# Mutating a minibinder against a Maf family protein

A methionine on a β-strand of the target, a Maf family protein from Cysteiniphilum, lay where two strands and a helix of a 71-residue minibinder converged.

Target sequence, possibly a single domain: MTKAHTKDRAFSQLQSFSGQCVKFMTSLYLVDTESHHEFIDHAQFNVHFRDLSAQEILNYLAQEDVLNCAGSFKVEGLGISLFERLEGDDFNSLIGLPLIMLNNALINHFNINPLNSF

Starting binder: RTIELAAVQLVEYKDENGKTKYKILGLYTKKGPINLFEEVDFEDPEKAILELPKKVFEADKKDNPKLKFKN

Predicted complex (target, then binder):
């Protein structure tokens, strides 16, 4: 059930992204468990998709296993061929956690500098 | 001292009629990343985007990922 549904979803998702600027946002919440101080912000990463035909999308999905990938593509492999360009401060925010924002919050908001915390 | 975290990844895109749509792609939880593909409508997108990860954190308190630092 989920595999067949997931593959149809992957096709529909890539088809909806075709030819437009898709904004990926990773929203981050941090809290100090002792002081209860909180940090909340989000990082944006824009993906400019090429105009993709249905056949190109089908060919991509036939060649890469993206059923476990958020966004229905894998940038490390053939997925880079779906994009015209990428726009953002931190590629990590596209593929996972926004590590630069995380480190900036630790340093500037929580006064924890990973380079000095040995 | 422990800094705990939660995160939500979303995508904003235009549908075939040019209407702005949002989907939740994944969560960062106590069990690691969980992929989702759930379309959502936001009354106030900027507020909702910022509020979601705390809601995830509160739903998943026991096993949220933790950042640990040596003093």
């Amino acid at each position: 059930m989920t595999k067949a549904h997931t593959k149809d979803r992957a096709f529909s998702q890539l088809q909806s992204f075709s030819g437009q600027c898709v904004k990926f946002m990773t929203s981050l919440y941090l809290v100090d468990t002792e002081s209860h101080h909180e940090f909340i912000d989000h990082a944006q990463f824009n993906v400019h998709f090429r105009d993709l035909s249905a056949q190109e999308i089908l060919n991509y999905l036939a060649q890469e296993d993206v059923l476990n990938c958020a966004g229905s593509f894998k940038v490390e492999g053939l997925g880079i061929s779906l994009f015209e360009r990428l726009e953002g401060d931190d590629f990590n925010s596209l593929i996972g956690l926004p590590l630069i924002m995380l480190n900036n919050a630790l340093i500037n908001h929580f006064n924890i500098n990973p380079l000095n915390s040995f | 001292r422990t800094i705990e975290l939660a995160a939500v990844q979303l995508v904003e895109y235009k549908d075939e009629n040019g209407k702005t749509k949002y989907k939740i792609l994944g969560l960062y939880t106590k069990k690691g990343p969980i992929n989702l593909f759930e379309e959502v409508d936001f009354e106030d997108p900027e507020k909702a985007i910022l509020e979601l990860p705390k809601k995830v954190f509160e739903a998943d308190k026991k096993d949220n990922p933790k950042l640990k630092f040596k003093n």

All structures and outcomes here were computed, not measured. The binder's first strand paired with the target strand carrying that methionine, M25. Each round mutated the parent sequence, meaning the best design so far.

## Round 1: Y22D + N35S

The Y22D + N35S variant was predicted to bind about as well as the parent sequence. On the binder's second strand, Y22 had rested against target M25, which aspartate only grazed. On the third strand, serine kept the asparagine's hydrogen bond to the backbone of target N68 but lost contact with A70. Neither packing contact seemed essential.

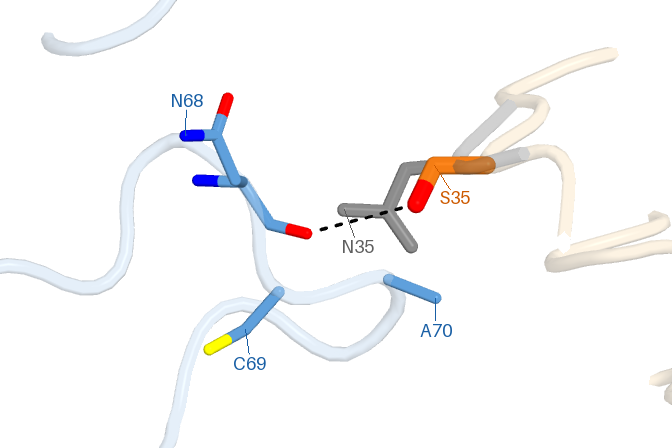
N35S beside target N68, C69 and A70, with the old side chain gray, the new one orange and target residues blue. Here and below, any dashes link polar atoms that lie close in one sampled model; only those that persist from model to model count as bonds in the text.

## Round 2: I49L

With I49L introduced, the computed verdict was no change. Both isomers at this helix position packed against target M25 and H42 and kept a backbone hydrogen bond to S27, suggesting that either branching pattern fitted.

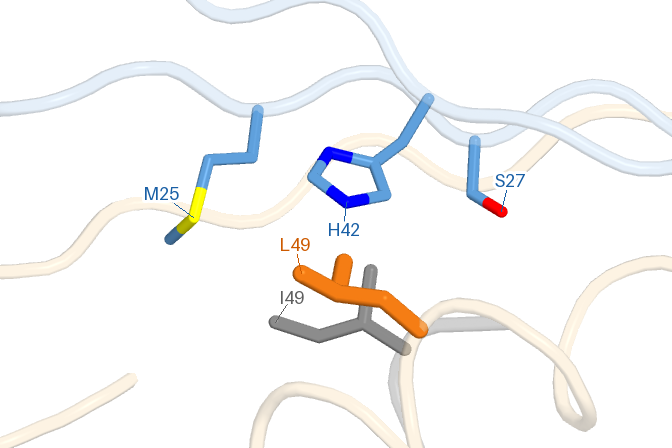
I49L with target M25, S27 and H42.

## Round 3: I3L + L5V

Carrying I3L + L5V, the binder was expected to attach with equal firmness. These first-strand side chains faced a hydrophobic patch. Leucine at position 3 kept target D32, F110 and I112 but lost L30 and L106, while the shorter valine kept L30 but lost L97. The patch apparently tolerated looser packing.

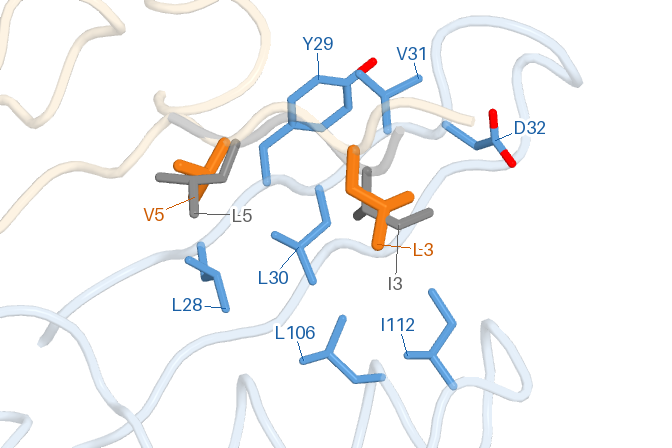
I3L + L5V near target L30, D32, L106 and I112.

## Round 4: L50E

L50E modified the binder's helix, and predicted affinity held steady. Leucine had packed against target I40 and D41, whereas glutamate merely brushed I40. The hydrophobic contact here probably contributed little.

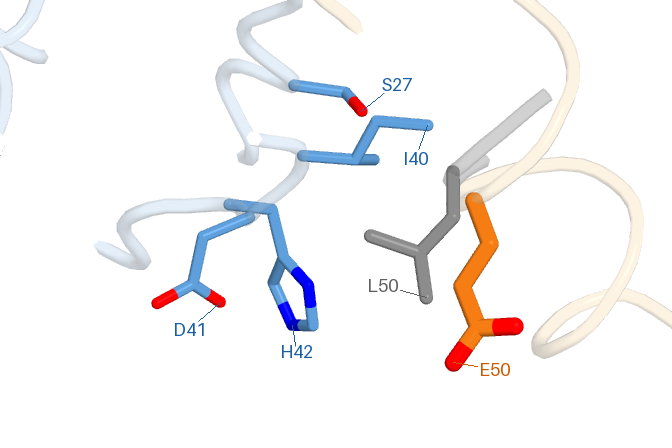
L50E with target S27, I40, D41 and H42.

## Round 5: R1K + P53Y

The R1K + P53Y variant performed worse than the parent sequence in the predictions. At the binder's N-terminus, lysine lost the arginine's salt bridge to target D32. In the helix, P53 had nestled against target S27, L28 and Y29. Tyrosine hydrogen-bonded to S27 and reached I40 but left L28, and binder I49 lost its hold on M25 and S27. The larger ring may have displaced the helix, though neither mutation was tested alone.

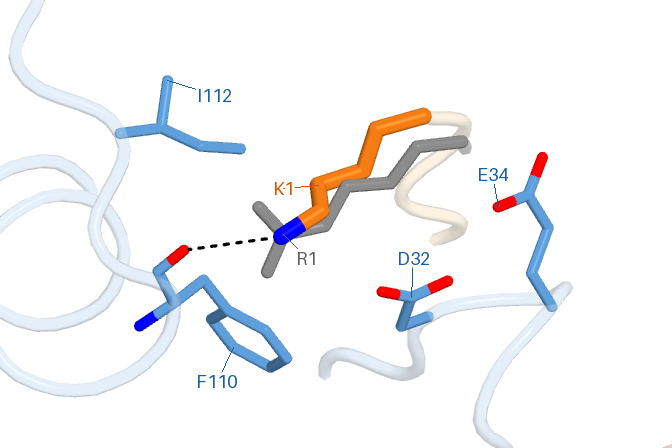
R1K with target D32, E34, F110 and I112.

## Round 6: R1L + L67M

The R1L + L67M variant was likely to bind about as well as the parent sequence. Leucine at position 1 kept only the packing on target I112, giving up the D32 salt bridge and the hydrogen bonds to E34 and F110. In the binder's C-terminal loop, L67 had touched target L102, but methionine found no lasting partner. The salt bridge thus looked dispensable, which cast suspicion on P53Y in round 5.

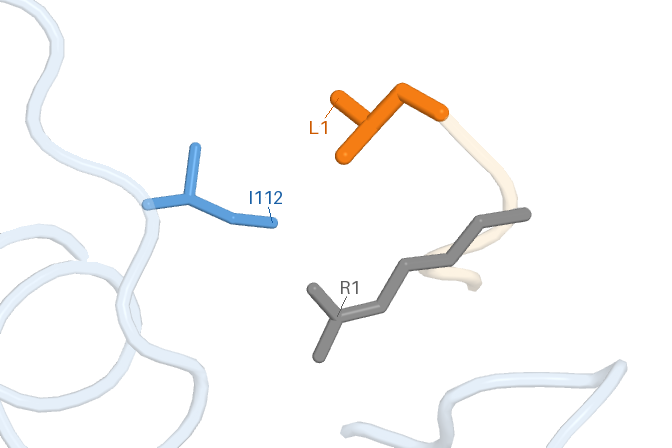
R1L beside target I112, with the old binder laid onto the new pose.

## Round 7: F37Q

With F37Q introduced, the predicted verdict was improvement, and this variant became the parent sequence. On the fourth strand, F37 had packed against target R9, Q13 and A70, with a backbone hydrogen bond to R9. Glutamine only skimmed R9, Q13 and C69, so the contacts did not explain the gain. An amide may simply suit these largely polar surroundings better than an aromatic ring.

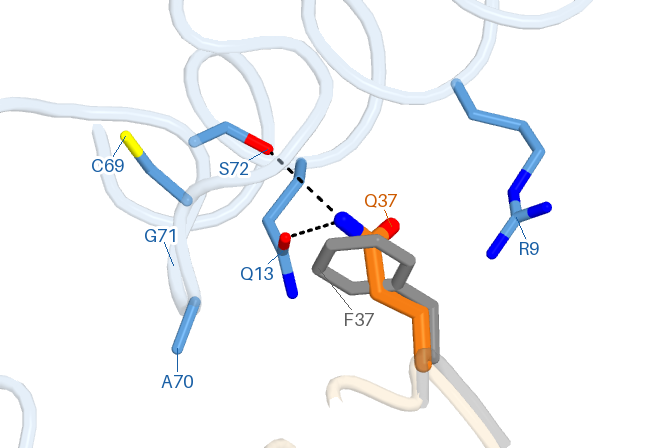
F37Q with target R9, Q13 and the C69–S72 loop.

## Round 8: L25V + I49P

Carrying L25V + I49P, the binder was expected to attach less firmly. On the second strand, valine kept the leucine's contacts with target F24 and A70 but lost G71. Proline preserved the contacts of I49, although it lacks a backbone NH and can strain a helix. Binder V11 also lost target V22, and Y13 lost S16 and F17. Either mutation could have been responsible.

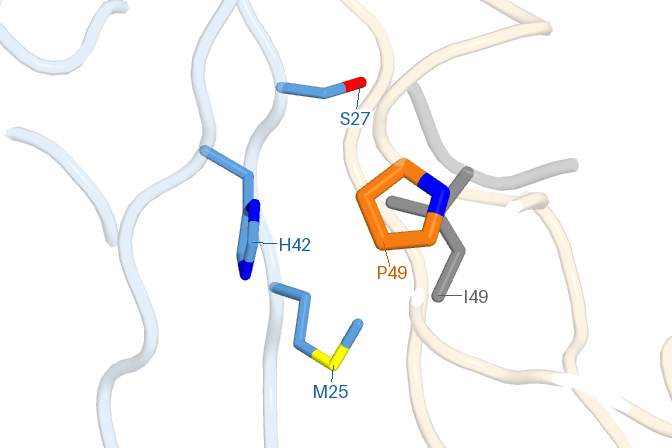
I49P with target M25, S27 and H42.

## Round 9: N35I + L36I

N35I + L36I modified the third strand and adjoining loop, and predicted affinity rose, making this the new parent sequence. Binder N35 had hydrogen-bonded to the backbone of target N68, whereas isoleucine packed along N68, C69 and A70. L36 had lacked a stable contact, and I36 just grazed target R9. Binder Q37 also gained a hydrogen bond to the A70 backbone. A closer fit against this target loop plausibly helped, but the credit belonged to the pair.

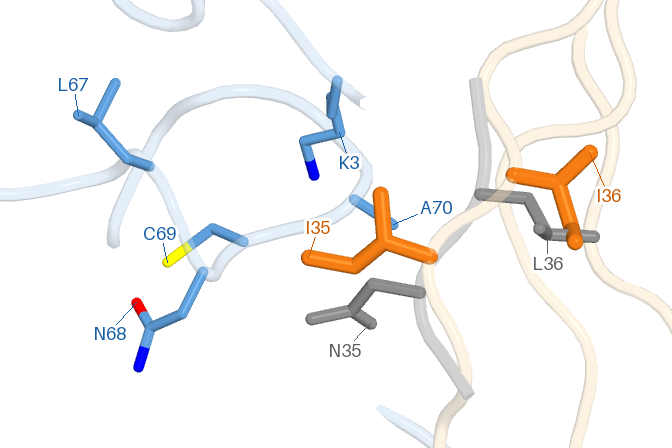
N35I + L36I with target K3 and the L67–A70 loop.

## Round 10: T2I + I49L

The T2I + I49L variant performed on par with the parent sequence in the predictions. Near the N-terminus, isoleucine kept the threonine's backbone hydrogen bonds to target T33 and added packing there. Leucine reproduced the contacts of I49, and binder E46 gained a hydrogen bond to target H42, with no evident net benefit.

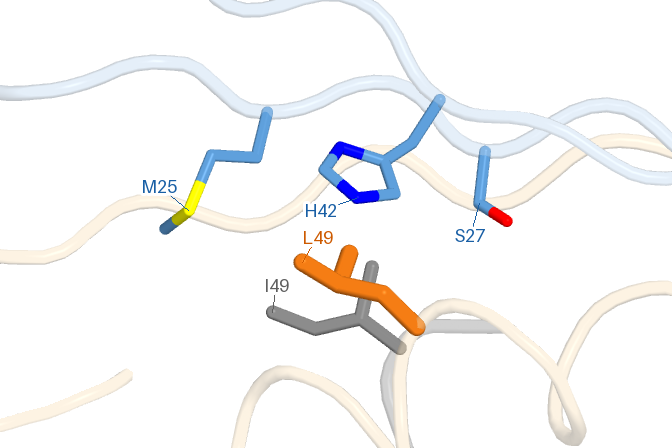
I49L with target M25, S27 and H42.

## Round 11: L5Y + I49L

The L5Y + I49L variant was likely to bind about as well as the parent sequence. Tyrosine kept the leucine's contact with target L97 but lost L30, and binder Y28 lost L97. L49 again stood in for isoleucine. Having accepted both valine and tyrosine, position 5 seemed tolerant of size.

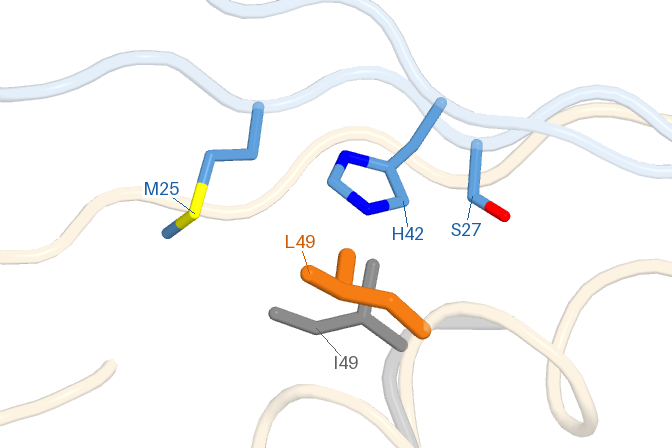
I49L beside target M25, S27 and H42.

## Round 12: Y28F + P53K

With Y28F + P53K introduced, the computed verdict was severe impairment. On the second strand, phenylalanine retained the tyrosine's packing on target L97. Lysine abandoned the proline's contacts with target S27, L28 and Y29 and touched only I40. As in round 5, binder I49 lost its backbone hydrogen bond to S27. Both results suggested that compact proline seated the helix better than larger residues, though position 53 was never changed alone.

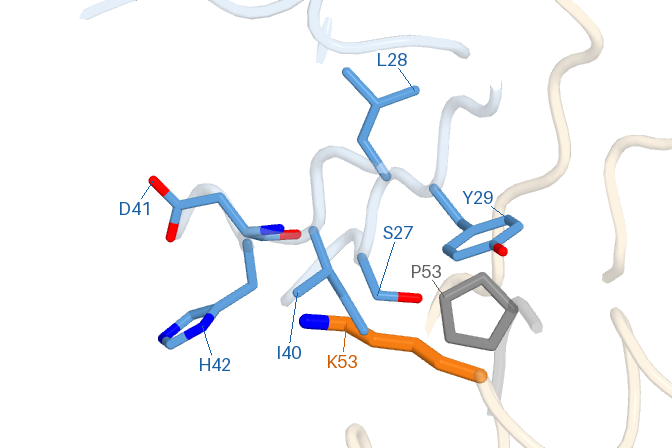
P53K with target S27–Y29 and I40–H42.

## Round 13: L25I + Q37F

Carrying L25I + Q37F, the binder was expected to attach less firmly. Isoleucine kept the leucine's packing on target F24 and A70. The restored phenylalanine touched target H5 and Q13 but lost the hydrogen bonds Q37 had made to R9 and A70, and binder K23 lost its bond to Q13. This agreed with round 7, although L25I may have contributed.

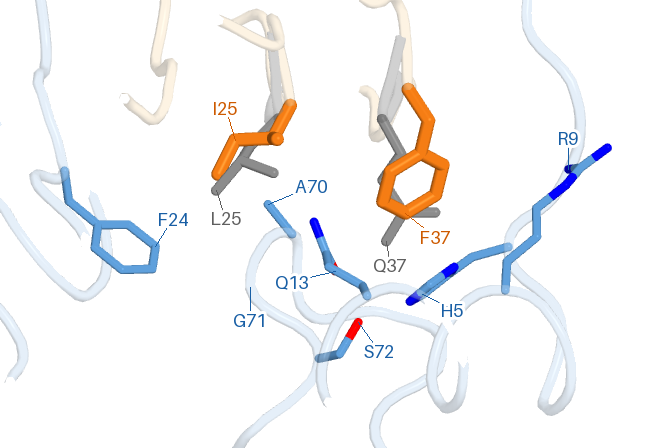
L25I + Q37F near target H5, R9, Q13, F24 and A70.

## Round 14: E4I + L25R

E4I + L25R modified the first two strands, and predicted affinity fell sharply. Isoleucine preserved the glutamate's backbone pairing with target V31 and packing on T33. Arginine still touched target F24 and A70 and added hydrogen bonds to the A70 and L94 backbones, while binder Q37 lost its bond to R9. Confining a charge beside F24 may have cost more than the new bonds repaid, but E4I could not be excluded.

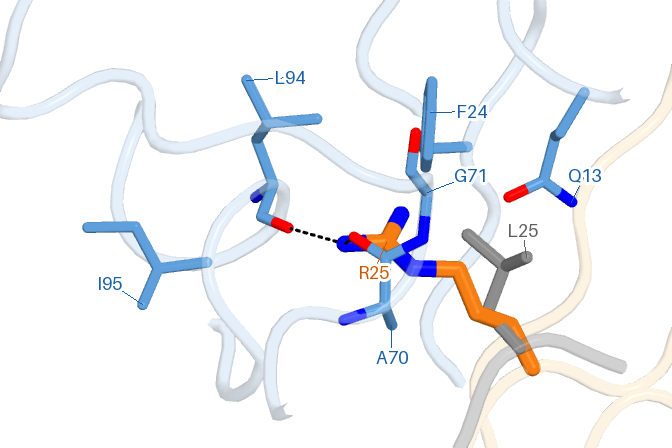
L25R near target Q13, F24, A70 and L94.

## Round 15: I49L

The I49L variant performed on par with the parent sequence in the predictions. Leucine retained the contacts with target M25, S27 and H42. Binder E46 engaged H42 while L50 let go of target D41, an apparently neutral exchange.

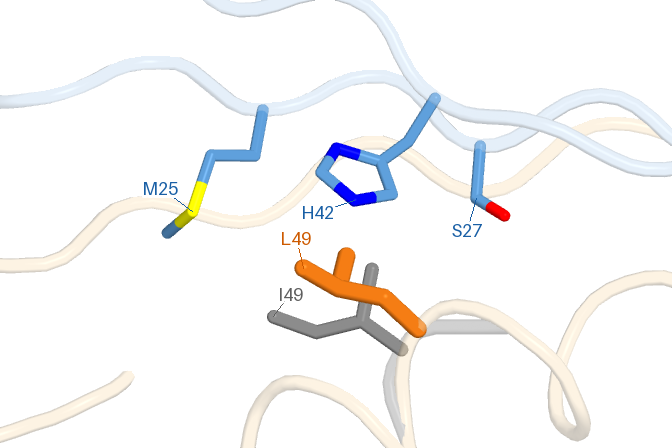
I49L with target M25, S27 and H42.

## Round 16: T2I

The T2I variant was likely to bind about as well as the parent sequence. Isoleucine added packing on target T33, and binder R1 lost its backbone hydrogen bond to E34. Position 2 held T33 through its backbone, which probably explained why either side chain served.

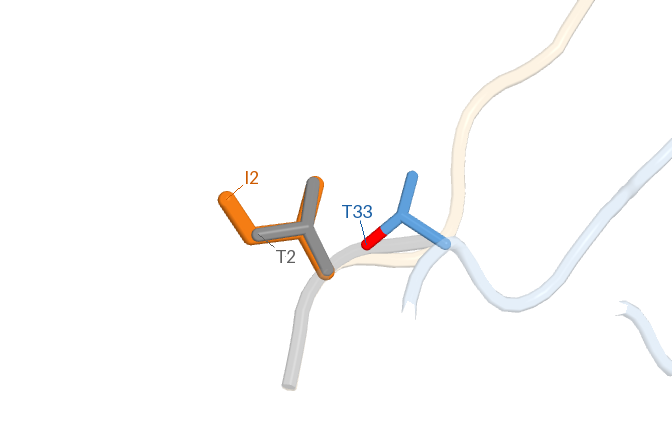
T2I beside target T33.

## What this target wants from a binder

The best design came from round 9 and carried N35I + L36I + F37Q. It had a confidently modelled interface and was predicted to bind better than the starting binder.

Final binder: RTIELAAVQLVEYKDENGKTKYKILGLYTKKGPIIIQEEVDFEDPEKAILELPKKVFEADKKDNPKLKFKN

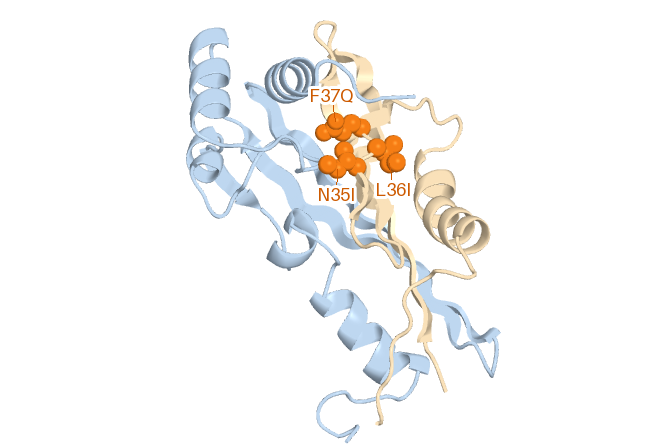
The final complex, with the target pale blue, the binder pale orange and side chains that differ from the start as orange spheres.

The predictions favored a binder whose first strand paired with the target backbone from K23 to T33. Nonpolar binder residues I3, L5, A7 and V11 covered the adjacent hydrophobic surface, although positions 7 and 11 were never varied. Against the target's N68–A70 loop and nearby R9, the predictions favored glutamine over phenylalanine at binder position 37, and isoleucines at 35 and 36 as a pair.

They also favored keeping leucine at binder position 25 against target F24, proline at 53 against S27–Y29, and isoleucine or leucine at 49 against M25 and H42. Larger residues at 53, valine, isoleucine or arginine at 25, and proline at 49 looked best avoided, though each was tested only alongside another mutation. Binder positions 1, 2, 3, 5, 22, 50 and 67 accepted substitutions with no clear change in predicted binding.